Engineer: The target is a Fido domain-containing protein from Pseudomonadota, or possibly one domain of it.

Target sequence: MPTSRRRHYRITVVDVYRAHEVALRTGGRSGILNFDSVLSAIGRPYHGYHRTIHEKAAALLEGVATCHGFVDGNKRTALILTLLMIEESGYRLEPANSTEDLDVALEEFVLGVVAHKYTFEQMVAWFKARIRRK

Starting minibinder: MKKSELLATFTPEHKEKFKELAEGFNGFKSEEEVKEFYKWFYKIADEDTGLNLKGINPDRPISMIRLGFQIWRLYDRELKNQ

Predicted complex (target, then binder):
């Protein structure tokens, strides 16, 4: 553990701008309401309390989705950045089992995160069931 | 099908659409046109390409976000510098 500091991809400001552009391709207005809140949200996963990819994914998704940093596309941007971190770290997001409709599960999960329906541990468990190594 | 084989199936029109999405030129007339391009991409890609498309349902609004992500990453990694 202490010998490897290169365990997980770190989201950059450039990633934020690109992810937000992608988020808006299917609708919504451009605009940043609070850049400092966005910076705080993308830094939160890397403060040392979040050691696993699942913990970092939960912190990133919640932070960006709820910080109100953008006029539109906050949830979509949060999801895109979380997928970026997962995939660039060597993982994939997949259905929890052979019968799950991941799109339905993901939609319900993101809406629940924004509505503050889950504890942090519940969000981590959601990702543990669905994140796989590449 | 390998990623290189998938890329070889792209027409010049498809590659131009990838570029337009990635470089900020808006050649699409509507959100519906963007969604139809994403659905085309879903139809031609498969799980063996190294693209993470497991569990995508193209009839769901959330799938458009996941497809847009994969199109962005494919362009940035494989097409931008060709």
């Amino acid at each position: 553990m202490p010998t490897s500091r290169r365990r997980h991809y770190r989201i950059t400001v450039v990633d934020v701008y690109r992810a937000h552009e992608v988020a808006l391709r299917t609708g919504g207005r451009s605009g940043i309401l609070n850049f400092d809140s966005v910076l705080s949200a993308i830094g939160r996963p890397y403060h040392g309390y979040h050691r696993t990819i699942h913990e970092k994914a939960a912190a990133l998704l919640e932070g960006v989705a709820t910080c109100h940093g953008f006029v539109d596309g906050n949830k979509r941007t949060a999801l895109i950045l979380t997928l970026l971190m997962i995939e660039e770290s060597g993982y994939r997001l997949e259905p929890a089992n052979s019968t799950e409709d991941l799109d339905v599960a993901l939609e319900e999960f993101v809406l629940g995160v924004v509505a503050h329906k889950y504890t942090f541990e519940q969000m981590v468990a959601w990702f543990k069931a669905r994140i796989r190594r590449k | 099908m390998k990623k290189s084989e998938l890329l070889a199936t792209f027409t010049p029109e498809h590659k131009e659409k990838f570029k337009e999405l990635a470089e900020g030129f808006n050649g699409f007339k509507s959100e519906e046109e963007v969604k139809e391009f994403y659905k085309w991409f879903y139809k031609i890609a498969d799980e063996d390409t190294g693209l993470n498309l497991k569990g995508i349902n193209p009839d769901r609004p959330i799938s458009m976000i996941r497809l847009g992500f994969q199109i962005w990453r494919l362009y940035d990694r494989e097409l931008k510098n060709q």

Analyst: Every structure and outcome here is a computational prediction, and none is an assay result.

Engineer: What does G24L+G50A+R77A do to the starting binder?

Analyst: It gives a large predicted loss. Position 24, in the binder's second helix, only grazes target R25 either way. G50A removes a loop's backbone hydrogen bond to target R92, and R77A removes the fourth helix's salt bridge to target E88. The binder repositions, and new salt bridges from its D48 to target R92 and K134 apparently cannot compensate. No single swap can be blamed.

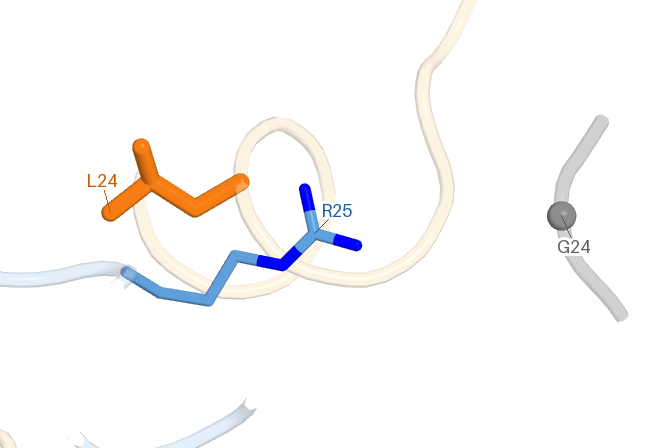
G24L near target R25, with the old binder overlaid on the new pose; close-ups show the old side chain in gray, the new in orange and target residues in blue. The close-ups each come from a single predicted structure, whose polar contacts are dashed; the discussion ignores those that don't recur across predictions.

Engineer: And G24A alone?

Analyst: That mutant is expected to be a weaker binder. Position 24 loses its faint touch on target R25, and binder L21 loses its packing and backbone hydrogen bond there. Binder F25 and N26 engage that arginine instead, so even a methyl group seems to rearrange this edge of the interface.

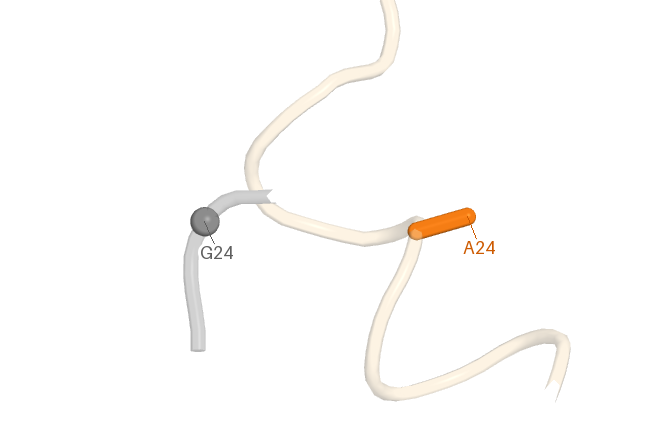
G24A, with the old binder overlaid on the new pose and no target residue near enough to draw.

Engineer: What about I62T, in the fourth helix?

Analyst: It is computed to be unfavorable. Isoleucine lies against target L79, D103, L106 and E107. The smaller, polar threonine keeps D103 and L106 and hydrogen-bonds to the D103 backbone. Farther away, binder L21 comes off target R25, and binder G50 and N52 lose hydrogen bonds to the target's R92–L93 strand. In this background, those losses may outweigh the new bond.

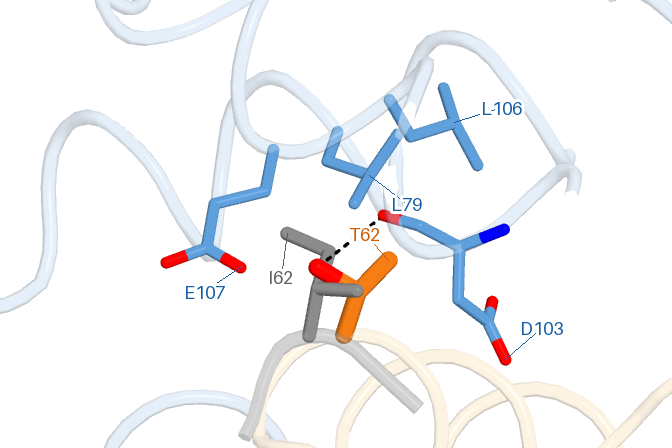
I62T with target L79, D103, L106 and E107.

Engineer: How does E31Q+I62V+G68A compare with the start?

Analyst: It is inferior by the score. Q31, in the third helix, stays against target T26 and adds a hydrogen bond to the target's R25 backbone. The shorter V62 no longer reaches target L79, while position 68 still just brushes target V22. Binder L21, G50 and N57 also lose contacts, so the cause is hard to place.

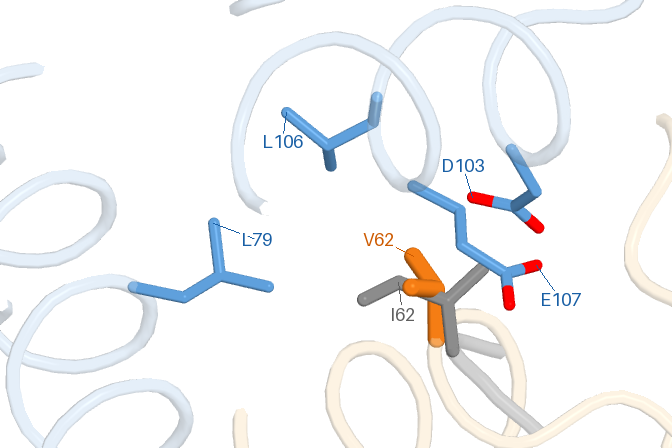
I62V with target L79, D103, L106 and E107.

Engineer: What happens with L21M+S63D+W72R?

Analyst: The result is a predicted loss. Binder W72 spreads its ring over target R18, A19, V22, I80 and L84, a largely nonpolar surface. Arginine trades all that for a salt bridge to target D15, and the binder sits differently. M21 moves from target R25 to V22, and D63 loses serine's light contact with target D103. Giving up the ring is a plausible cost, though it is not isolated.

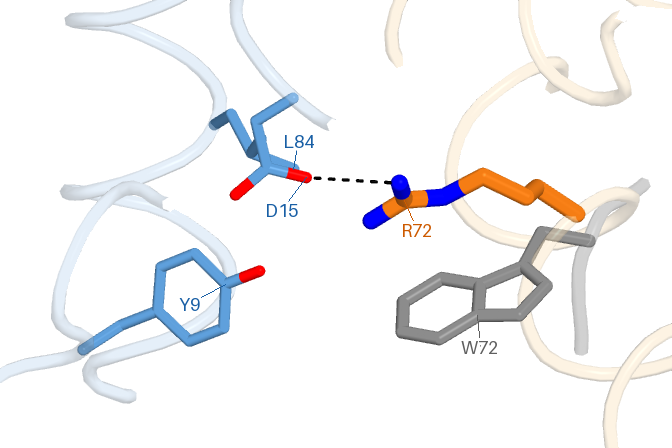
W72R with target Y9, D15 and L84, the old binder overlaid on the new pose.

Engineer: And the single swap V34K?

Analyst: This is expected to be a much weaker binder. V34, in the third helix, only skims target R25, and with lysine the complex cannot be modelled reliably. That slight original contact does not explain so large an effect.

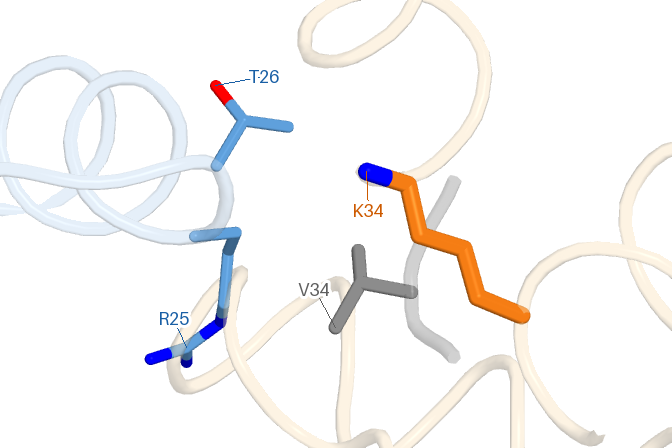
V34K with target R25 and T26, the mutant overlaid on the earlier design's pose.

Engineer: What does V34Y+E47S+Q70G give?

Analyst: A large predicted loss, with no dependable binding geometry. Tyrosine adds bulk near target R25, and the loop residue E47 has no lasting target contact to lose. Q70G deletes a side chain that hydrogen-bonds to target E87, and glycine may loosen the fourth helix. Their shares cannot be separated.

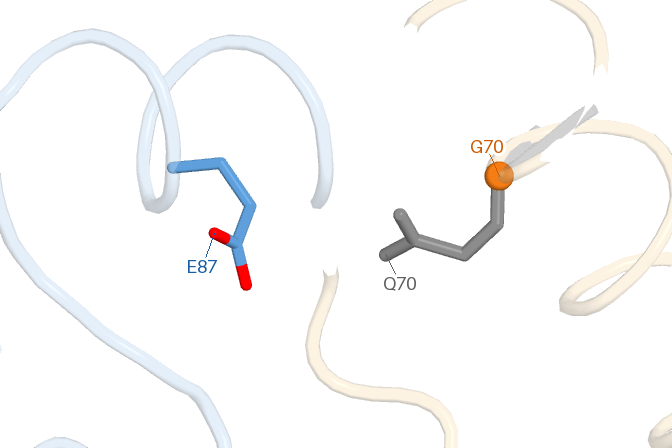
Q70G with target E87.

Engineer: How does S63K fare?

Analyst: It is computed to be strongly unfavorable, and the binder's placement becomes uncertain. S63 lightly touches target D103, near D101. Lysine might seem suited to those acids, but neither it nor the earlier aspartate appears in an improved mutant. Perhaps this spot needs a small, neutral side chain.

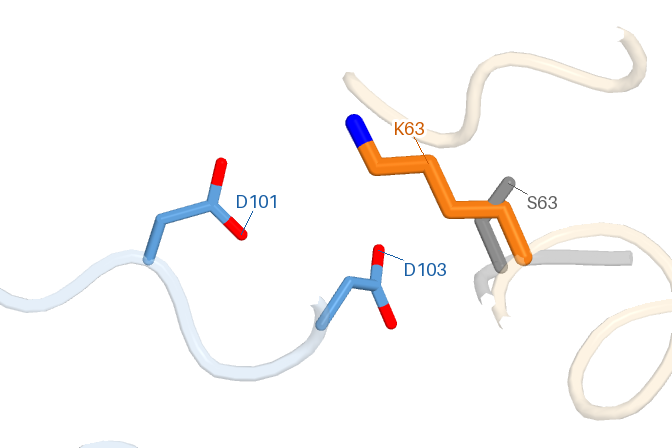
S63K with target D101 and D103.

Engineer: What about R77P?

Analyst: By the score it is far inferior. The salt bridge to target E88 disappears, as it does with alanine. Binder Q70 also loses target E87, and binder I62 loses target L106. Proline lacks the backbone NH a helix needs, so distortion may add to the cost of the missing charge.

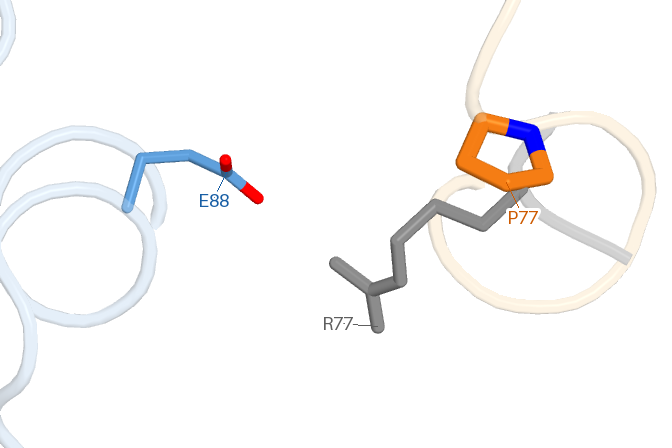
R77P with target E88.

Engineer: And V34A+L51Y+I65Y?

Analyst: That mutant is expected to bind much more weakly, and no trustworthy complex emerges. Binder V34 and the loop residue L51 have only glancing contacts, with target R25 and R92 respectively. Binder I65, however, nestles among target R76, L79 and I80. Tyrosine may fit poorly there, though the other swaps could contribute.

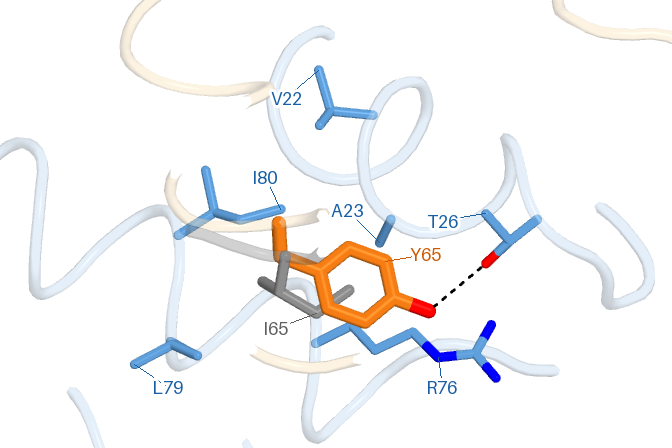
I65Y with target V22, A23, T26, R76, L79 and I80.

Engineer: What does R73D do?

Analyst: It brings a large predicted loss and leaves the docking unresolved. Binder R73 rests its long side chain on target L84 and forms a salt bridge with target E88. Aspartate is short and negative, so it probably forfeits both and repels the glutamate.

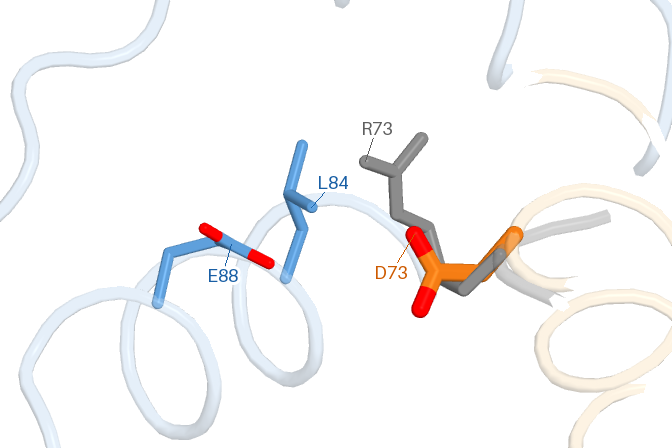
R73D with target L84 and E88.

Engineer: How about L21I?

Analyst: That is a predicted gain, and it becomes the best design so far. Isoleucine still leans on target R25. Position 21 loses its backbone hydrogen bond to that arginine, but binder F25 forms one. Branching nearer the backbone may seat the second helix better, although the contacts change little.

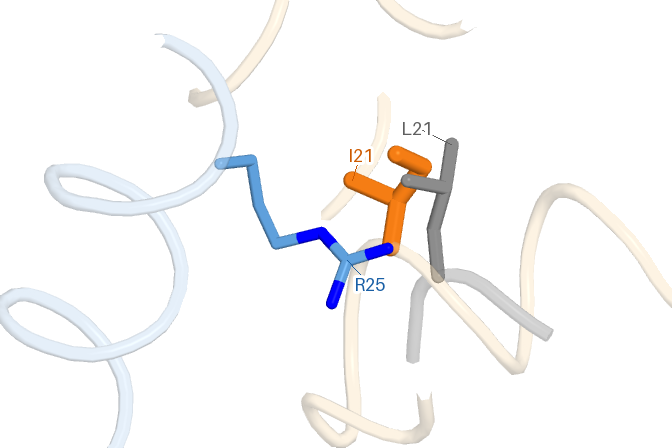
L21I with target R25.

Engineer: With I21 in place, what does E20R+N57R+I65L do?

Analyst: It is computed to be highly unfavorable, with no credible docked arrangement. E20R puts a positive charge beside target R25. N57R replaces a loop residue whose backbone hydrogen-bonds to target D103, and I65L reshapes the side chain against target R76, L79 and I80. Both mutants that replace I65 fare badly, which hints at a shape preference, but both carry other swaps.

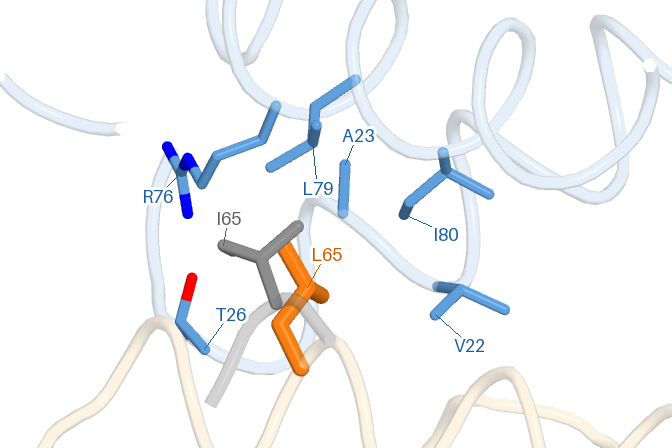
I65L with target V22, A23, T26, R76, L79 and I80.

Engineer: What about I62T on the I21 background?

Analyst: This time it is expected to be a stronger binder, and it becomes the best design so far. Threonine again gives up target L79 and E107 and hydrogen-bonds to the target's D103 backbone. Binder N57 now bonds to target D101, and the backbone of binder S63 to D103, without the earlier distant losses. Only L21I separates the two I62T mutants, so the value of this polar network seems to depend on how the rest of the binder sits.

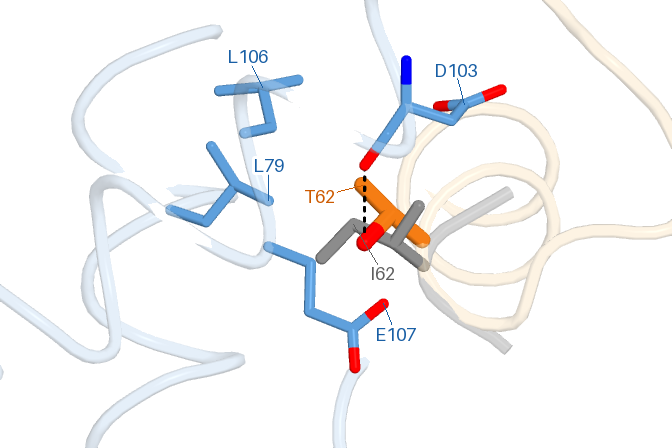
I62T with target L79, D103, L106 and E107.

Engineer: And adding G24A+V34K+K80R to that?

Analyst: It is superior by the score, so all three join the best design so far. The binder settles into a new position. A24 meets target V22, where glycine only skirted target E21 and R25. Position 34 leaves target R25, and position 80 makes no lasting contact with either side chain. Binder F25 gains target V22 and a backbone hydrogen bond to target R18, and binder K17 bonds to the target's R25 backbone. Meanwhile, binder I21 and E31 lose their packing.

G24A and V34K are each unfavorable alone in the starting design. The new seating may be what accommodates them, but no one swap can take the credit.

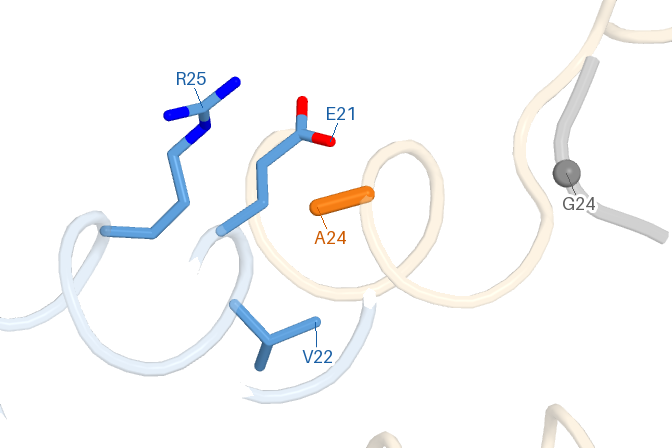
G24A with target E21, V22 and R25, the old binder overlaid on the new pose.

Engineer: What does N52K do from there?

Analyst: The predicted outcome is essentially unchanged, so it is not kept. The loop residue N52 by now hardly reaches target L93. Lysine brings a positive charge near target R92, but this peripheral spot apparently tolerates it.

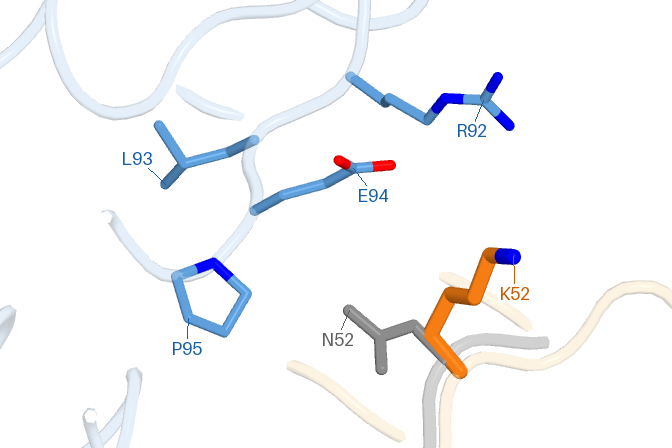
N52K with target R92, L93, E94 and P95.

Engineer: And E16K+I21L+P61E?

Analyst: It is about level by the score and is not carried forward. Position 16 stays clear of the target, and position 21 now only brushes target V22, R25 and T26 with either side chain. E61, at the start of the fourth helix, keeps proline's contact with target T26, adds a hydrogen bond to it and forms a salt bridge with target R76. Binder K54 loses its bond to the target's S98 backbone. Extra polar contacts need not yield a net gain, perhaps because they must displace water.

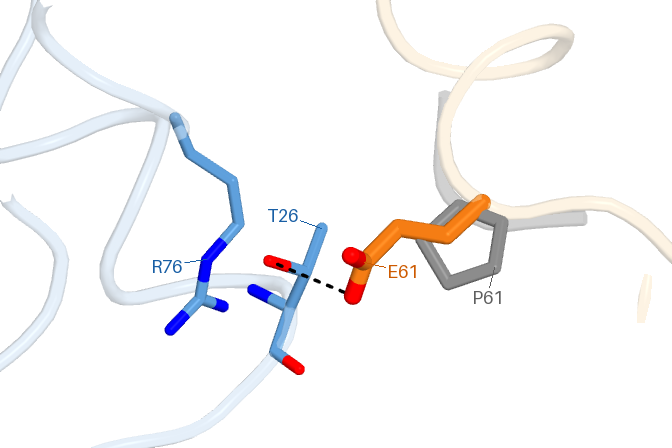
P61E with target T26 and R76.

Engineer: Which design comes out best overall?

Analyst: The one carrying L21I+G24A+V34K+I62T+K80R. It is a large predicted gain over the start, and its interface is modelled with confidence.

Final sequence: MKKSELLATFTPEHKEKFKEIAEAFNGFKSEEEKKEFYKWFYKIADEDTGLNLKGINPDRPTSMIRLGFQIWRLYDRELRNQ

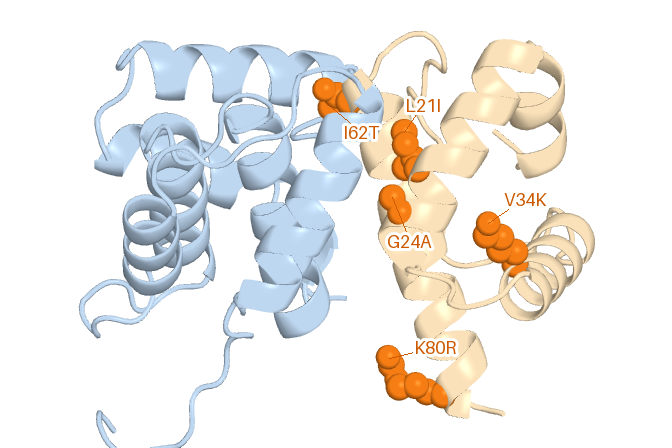
The whole final complex, with the target in pale blue, the binder in pale orange and side chains that differ from the start as orange spheres.

Engineer: What does this target want from a binder?

Analyst: The predictions favor a helix with a nonpolar center and polar ends. On the binder, branched I65 meets target T26, R76 and I80, while aromatic F69 and W72 cover target L83, L84 and R18. From the second helix, small A24 and aromatic F25 lie against target V22.

The target's acids call for positive partners: binder R73 and R77 pair with target E88 and E87, and binder R60 and R66 with target D101 and D103. Small hydroxyl side chains suit binder positions 62 and 63, which hydrogen-bond to target E107 and D103 in the final model.

The predictions argue against an acid at binder position 73, proline at 77 and lysine at 63, and more tentatively against replacing I65 or W72. Swaps at 24, 34 and 62 depend on their background, so one that is unfavorable in one design can merit another look once the binder changes.